The binder covers a mostly helical patch on the transcriptional regulatory protein LiaR, where nonpolar side chains form the centre and polar and charged groups line the rim. All structures and outcomes described here are computed predictions, not laboratory measurements.

Target sequence: MSPIRVALVDDHPVFRIGMAALLDSLEGVSVVAQAASAAEARAVLGAPEGLDVVVMDLDLGDGSGVELTRDLARDRPDVPVLVMSMHEDDDSVAACLRAGARGYLVKSASPHEVERAVRAVANGELILAPGVAARAVANVLGGSRAAVPFPQLTDREREVLALVAAGLDNTAISRRLSLSTKTVRNYVAGVLAKLSLRDRAAAIVRAREEGLVDDDGSSARAAASR

Starting binder sequence: DKKKKKKKKIKKLEKQMEKLFKKAEKIIAESSDIEDINMLLDFFYYIFLYEAEKIGDNEEVKELDEEFKELREKFKKIVIEKIEKQ

The two are predicted to dock like this:
Amino acid sequence: MSPIRVALVDDHPVFRIGMAALLDSLEGVSVVAQAASAAEARAVLGAPEGLDVVVMDLDLGDGSGVELTRDLARDRPDVPVLVMSMHEDDDSVAACLRAGARGYLVKSASPHEVERAVRAVANGELILAPGVAARAVANVLGGSRAAVPFPQLTDREREVLALVAAGLDNTAISRRLSLSTKTVRNYVAGVLAKLSLRDRAAAIVRAREEGLVDDDGSSARAAASR
Amino acid sequence: DKKKKKKKKIKKLEKQMEKLFKKAEKIIAESSDIEDINMLLDFFYYIFLYEAEKIGDNEEVKELDEEFKELREKFKKIVIEKIEKQ
Repeated sequence: MSPIRVALVDDHPVFRIGMAALLDSLEGVSVVAQAASAAEARAVLGAPEGLDVVVMDLDLGDGSGVELTRDLARDRPDVPVLVMSMHEDDDSVAACLRAGARGYLVKSASPHEVERAVRAVANGELILAPGVAARAVANVLGGSRAAVPFPQLTDREREVLALVAAGLDNTAISRRLSLSTKTVRNYVAGVLAKLSLRDRAAAIVRAREEGLVDDDGSSARAAASR
Repeated sequence: DKKKKKKKKIKKLEKQMEKLFKKAEKIIAESSDIEDINMLLDFFYYIFLYEAEKIGDNEEVKELDEEFKELREKFKKIVIEKIEKQ
């Protein structure tokens, strides 16, 4: 059996050296390329050589690992990307998965978790860090255009808008989110301002048009269950 | 026989660990971030455990495990001393 051929893309030299040593020590795994920047990565990943997995850092000093992941998924769909990041926030995870990543780990992940993730991703499996939000996973498994509507809104603002579009009044929203009604009013006003909407009714219509809720006011479901 | 094969594997493990520690010494000379060094040493300890598992329970492997722990503490002291000089 040929080894799993890995390219490492990370501008953190200590992490890159340690990860390369770890991966090269594993039975049937070999690091065949390393890049310390987005520019180096584009040169290395553009080669036609056999690659089985790319381990991708998101924060490259001269560029974006998310954009590289998107470009690679478009240009080399046969080479899965395992993202490794300092943070595990839901928005970053969702963005990477939409860009085509087949795995997401935090850099604090144990070496055992890294080994398992590399092998699983090379075998065509999806691997996610513990605690990844169900919504991010549902978006990926749906394979649909379940992109996060209204990317200009914060997660909290989007949450408030979804509840408004579901027909909850501010008192019900305040109970659901454990916020004061004054705070809910401020969120609603901010959402209207950010989206250039005149009133609450316009927000409900717009949320339905963009797929934040379905036609009966429920939150849109991920297509993965279908 | 089986005892001779185990001694060869243990000697190979010793050489591998020596190479990794020489790598660590070079990185520690150029870095003062203790979290980075801990992460690096965690990777190297996993490599040791991965290879030690293939050998099995053995007194010489236990001695290597103790040597790893002693060297790990030595490297931590070196990094702490560098941080205190800054």

The binder's second helix supplies most of the starting interface. Its L40, F43 and I47 lie along a nonpolar strip from target V14 to L22, with binder D36 hydrogen bonding to target H12 at one end and binder K54 pairing with target E27 at the other. Each trial makes swaps in the baseline, the best binder so far, and is compared with it. Residues belong to the binder unless marked as the target's.

What does K8R+K12R+Y46E+E51Q do to the starting binder? It ranks better and becomes the baseline. E51 only grazes target S25, whereas Q51 hydrogen bonds to both its side chain and its backbone, plausibly because an amide can donate hydrogen bonds and a carboxylate cannot. E46 gives up most of the tyrosine's contact with target P111, and positions 8 and 12 make no lasting contact before or after.

The binder also shifts: K54 now pairs with target E115 and Y50 meets target H112, while D36 loses its bond to target H12. No single swap can take the credit.

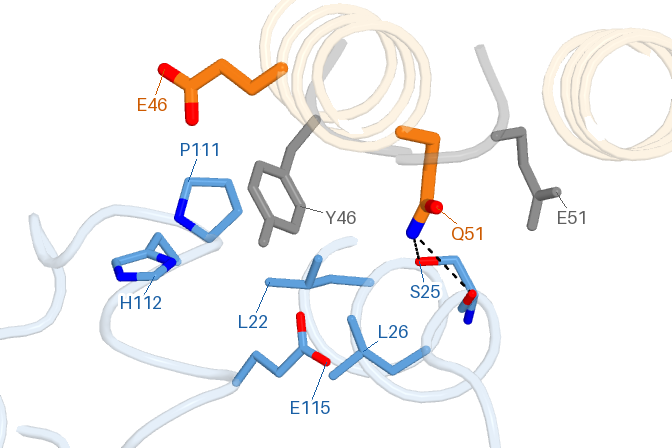
Y46E and E51Q near target S25, P111 and E115, with old side chains in gray, new ones in orange and target residues in blue. Each close-up shows one of several predicted models, with close polar atoms joined by dashes; the text goes by what most predictions agree on, which may be fewer bonds.

How does F43Y+Y50R+K54R fare? It ranks far worse. In the baseline, F43 rests against target F15, G18 and M19, Y50 lies on target P111 and H112, and both Y50 and K54 make polar contacts with target E115. The variant cannot be placed reliably, so its contacts are unknown. Burying a hydroxyl at 43 or losing the ring at 50 could each be costly.

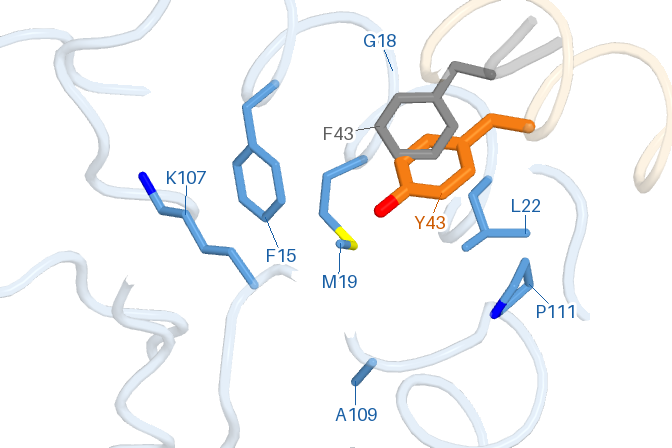
F43Y with target F15, G18, M19 and L22.

What happens with D36L+F43L+E46Q+Y50F? The set is predicted to be severely damaging, and no dependable binding position emerges. Leucine may fill the space by target F15 and M19 less well than F43, and F50 lacks the hydroxyl that can bond to target E115. Acidic groups also disappear beside target V14 and P111, so the cause remains open.

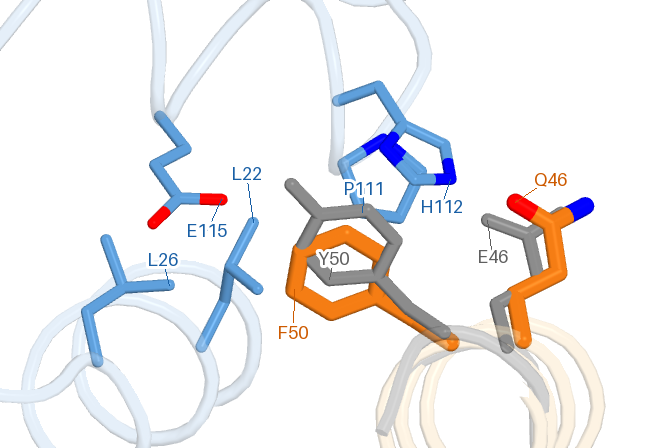
Y50F and E46Q with target P111, H112 and E115.

Where does F44Y+I47L rank? Far worse than the baseline, although both swaps are chemically modest. F44 and I47 share target A21, and I47 also contacts target L22. An added hydroxyl or a relocated branch may fit poorly against this helix, but there is no trustworthy model of the new complex to check.

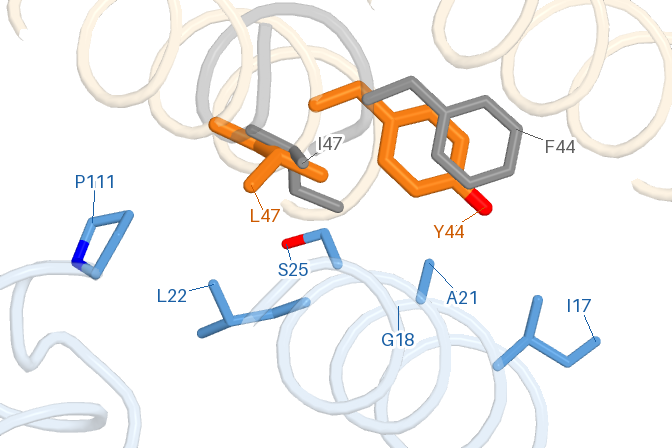
I47L and F44Y with target I17, A21 and L22.

What follows from L40S+F44V? The modelled interaction gets much weaker. L40 spans target V14 and I17, but serine keeps only V14; position 44 leaves target A21 and just brushes target V14. The binder shifts, with M39 reaching target M86 and I27 leaving target I17. Shrinking two nonpolar side chains together probably removes bulk that seats the helix.

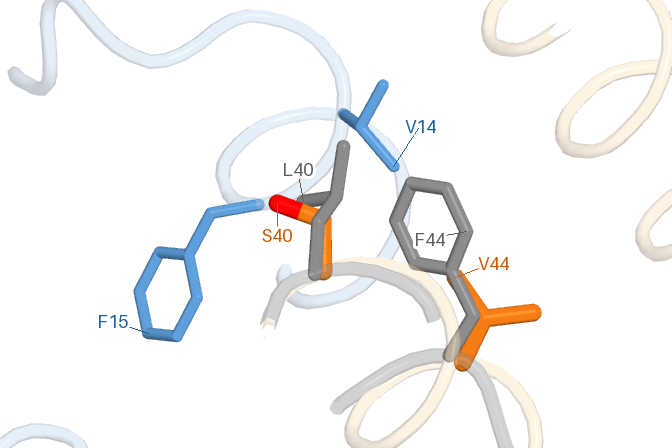
L40S and F44V near target V14 and F15, with the old binder laid onto the new pose.

How does L20I+F43D+K54R compare? It ranks far worse, and its placement is uncertain. L20 has little contact with target A21 to lose, and arginine retains the charge that K54 offers target E115. The likeliest culprit is therefore F43D, which replaces a ring on nonpolar target F15 and M19 with a short charged group that is costly to remove from water.

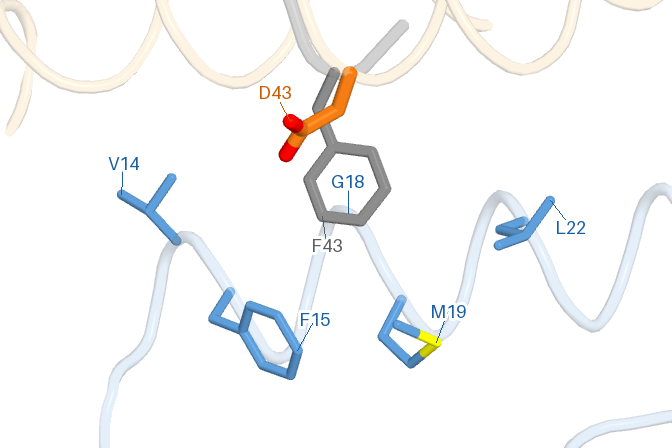
F43D near target F15, G18 and M19, with the variant laid onto the earlier design's pose.

What is the effect of Q16N+K23V+I27F+I47T? It is predicted to be tolerated, ranking about the same, and is not carried forward. The larger F27 keeps target I17 and adds target V14, while T47 keeps target L22 but loses target A21. N16 draws back from target S25, and position 23 stays at the fringe of target I17. Gains and losses may cancel.

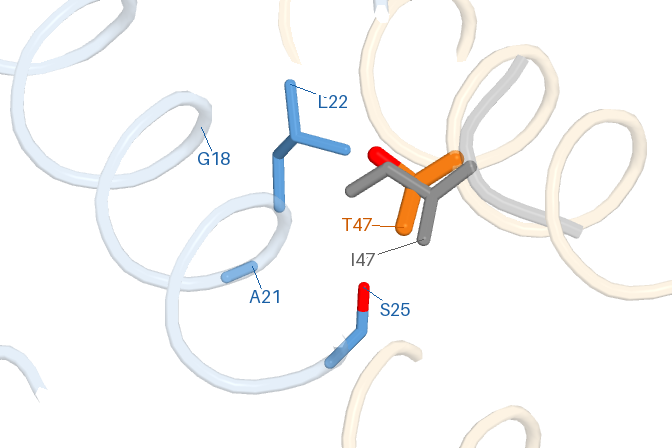
I47T with target G18, A21, L22 and S25.

What comes of F44Y+E46A+I47V+Y50G? The modelled interaction gets far weaker. Y44 still meets target A21, A46 settles on target P111, and V47 trades target L22 for S25. Glycine at 50, however, gives up the tyrosine's contacts with target P111, H112 and E115, and Q51 loses a bond to target S25. The missing ring is a plausible main cause, especially as glycine also tends to destabilize helices.

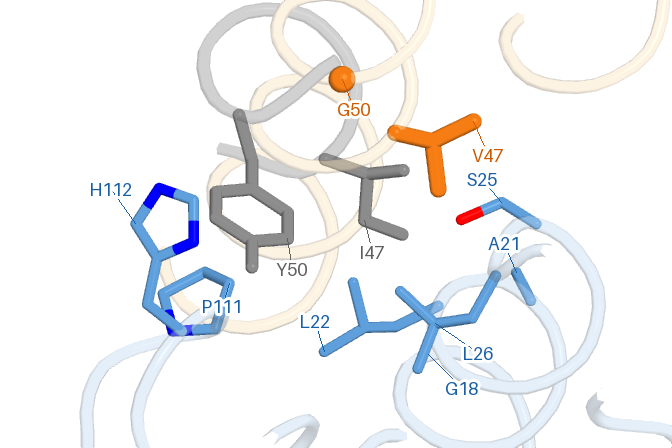
I47V and Y50G with target A21, L22, P111 and H112.

How does the design respond to D36V+E46F+I47Y+K54N? The combination is predicted to be highly damaging, leaving no reliable arrangement of the two proteins. Asparagine cannot replace the salt bridge from K54 to target E115, and tyrosine may be too large for the place I47 occupies on target A21 and L22. The swaps beside target V14 and P111 may contribute too.

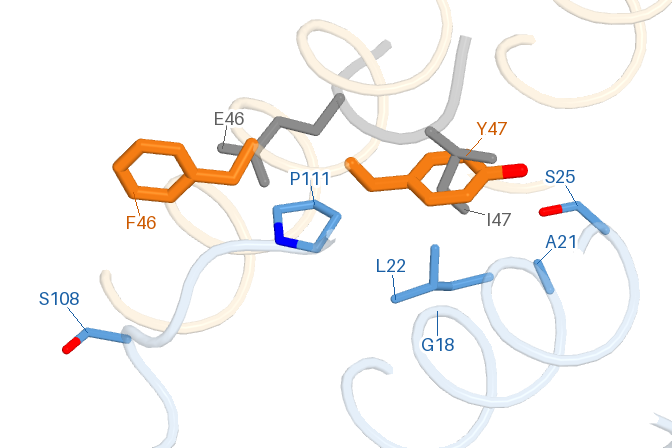
I47Y and E46F with target A21, L22 and P111.

What does D36E+Q51N change? The modelled interaction gets stronger, and both swaps enter the baseline. E36 keeps the negative charge and the contact with target V14 on a longer side chain. The shorter N51 still hydrogen bonds to target S25 but lets go of its backbone, which R12 now engages. These small rearrangements do not clearly explain the gain.

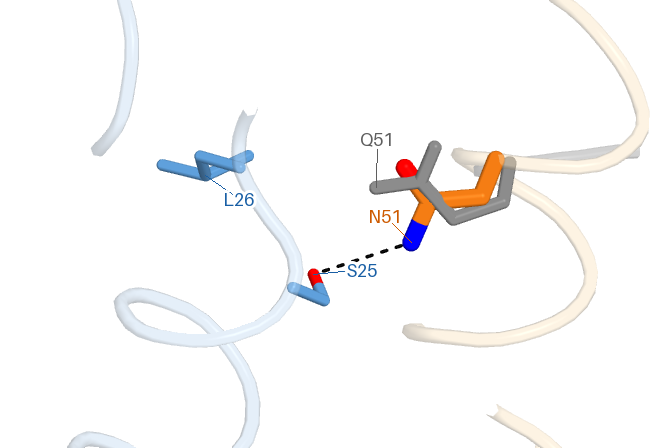
Q51N with target S25 and L26.

Where does Y50H+N51E+I80K leave the design? It ranks far worse. H50 loses target L26 but stays on target P111 and hydrogen bonds to target H112 and E115; position 80 remains out of contact. E51 exchanges the bond to target S25 for a place near the negative charge of target E115. Repulsion is a reasonable suspect, consistent with the earlier gain when an amide replaces E51.

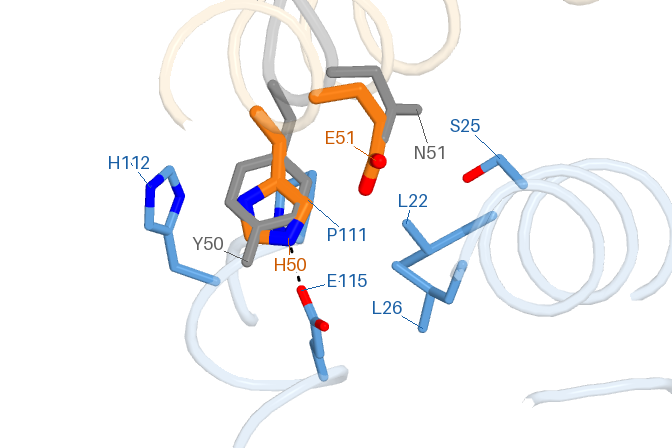
Y50H and N51E with target S25, H112 and E115.

What about R12F+E36K? This pair is predicted to be very damaging. F12 touches target S25 but cannot make arginine's hydrogen bond to its backbone, and Q16 loses its bond there as well. K36 still contacts target V14, though with the charge reversed. Either the lost polar bonds or that reversal could be responsible.

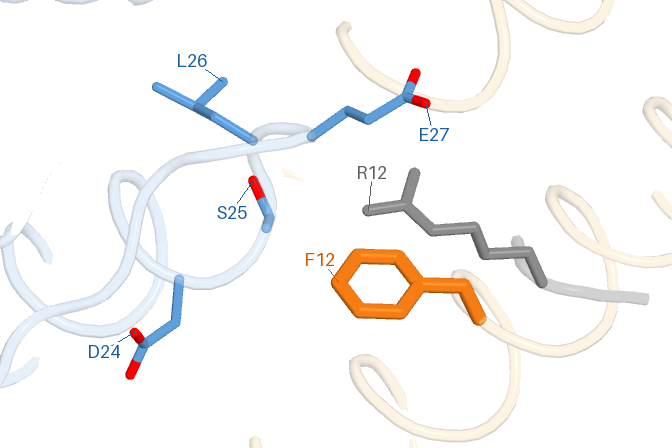
R12F with target D24, S25, L26 and E27.

How does K23L+E36M+F44L+E46F turn out? It ranks far worse and yields no credible bound structure. Of the original residues, only E36 has a firm contact, with target V14; F44 and E46 merely skim the target, and K23 has no steady partner. Those contacts explain little, although replacing three charged residues with nonpolar ones may blur which face of the binder prefers the target.

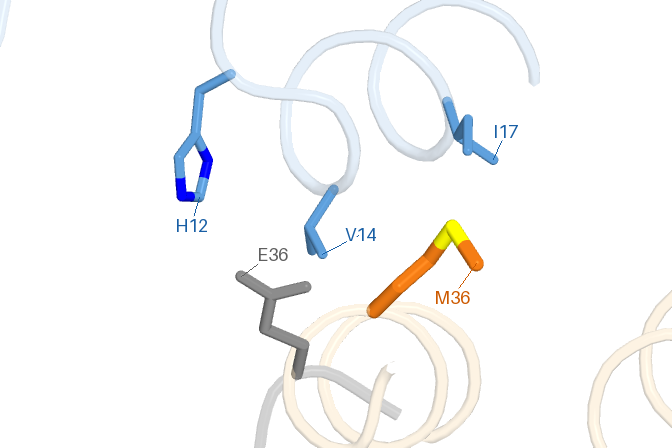
E36M near target H12, V14 and I17, with the variant laid onto the earlier design's pose.

What results from Q16L+S31F+Y50H? It is predicted to be advantageous and becomes the baseline. S31, in a loop, has no lasting contact, whereas F31 covers target P13, V14 and I17, a nonpolar cluster suited to an aromatic ring. L16 leans on target S25 in place of glutamine's backbone bond. H50 leaves target L26 but retains target P111, H112 and the hydrogen bond to E115.

Elsewhere, E36 gains a bond to target H12, R12 loses its bond to target S25, and F43 trades target M19 for L22 and P111. The new loop contact is an appealing explanation, though not an isolated one. Since Y50H appears here too, N51E looks more likely to account for the earlier setback that includes both.

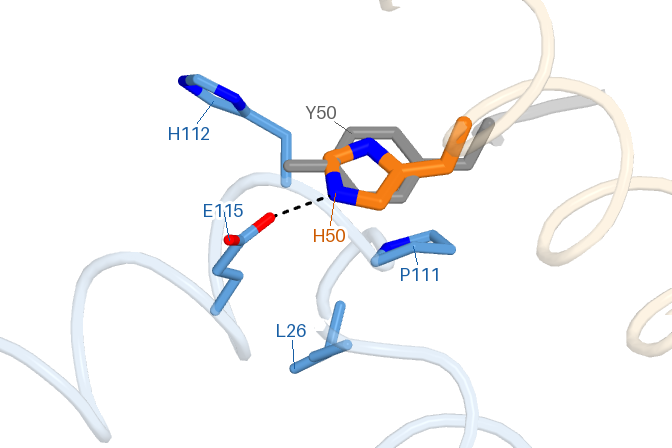
Y50H with target L26, P111, H112 and E115.

How does R12E+L16I+E36F affect the design? The modelled interaction becomes much weaker. I16 keeps target S25, and E12 loses only a faint contact with target E27. F36 drops the hydrogen bond to target H12 and lies on target P13 and V14, the same residues that F31 now loses. The two rings may be competing for one surface.

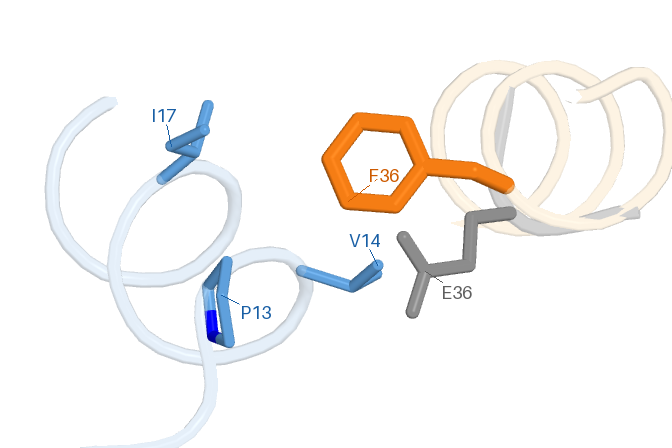
E36F near target P13, V14 and I17, with the old binder laid onto the new pose.

What does S32D+N51Q+E63K+I83A bring? It ranks about the same, so the baseline stays. Positions 32, 63 and 83 have no steady contact in either form. Q51 bonds to the backbone of target S25 instead of its side chain, suggesting that either amide can serve here.

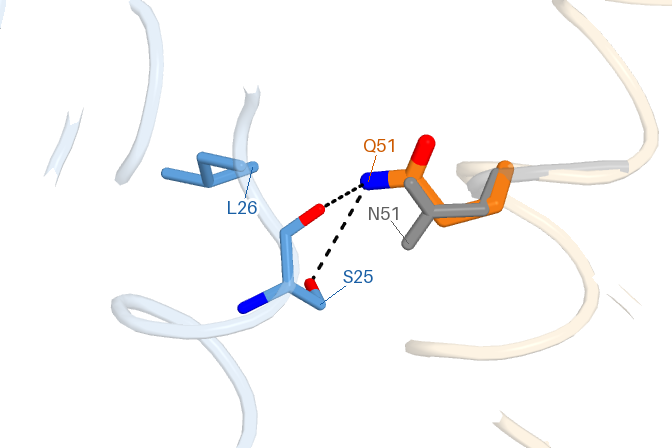
N51Q with target S25 and L26.

The best design overall is the one produced by Q16L+S31F+Y50H. It ranks far better than the start, has a confidently predicted interface, and carries K8R+K12R+Q16L+S31F+D36E+Y46E+Y50H+E51N in all.

Final binder sequence: DKKKKKKRKIKRLEKLMEKLFKKAEKIIAEFSDIEEINMLLDFFYEIFLHNAEKIGDNEEVKELDEEFKELREKFKKIVIEKIEKQ

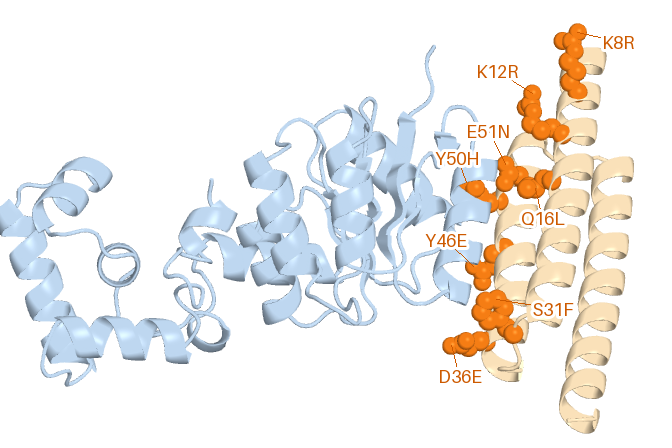
The whole final complex, with the target in pale blue, the binder in pale orange and side chains that differ from the start as orange spheres.

Because every trial combines swaps, preferences at single positions are inferences. The predictions favor a nonpolar centre: L40 on target V14, F43 on target G18, L22 and P111, and I47 on target A21 and L22, with F44 retained alongside. I27 and an aromatic residue at 31 extend that cover over target I17 and P13. At the rim, they favor an acid at 36 near target H12, an amide at 51 for target S25, a hydrogen-bonding ring at 50 for target P111, H112 and E115, and lysine at 54 opposite target E115.

The predictions argue against replacing F43, shrinking 40 and 44 together, or removing the ring at 50. They also disfavor a bulky aromatic at 47, a nonpolar or positive residue at 36, and a negative charge at 51, where it can face target E115.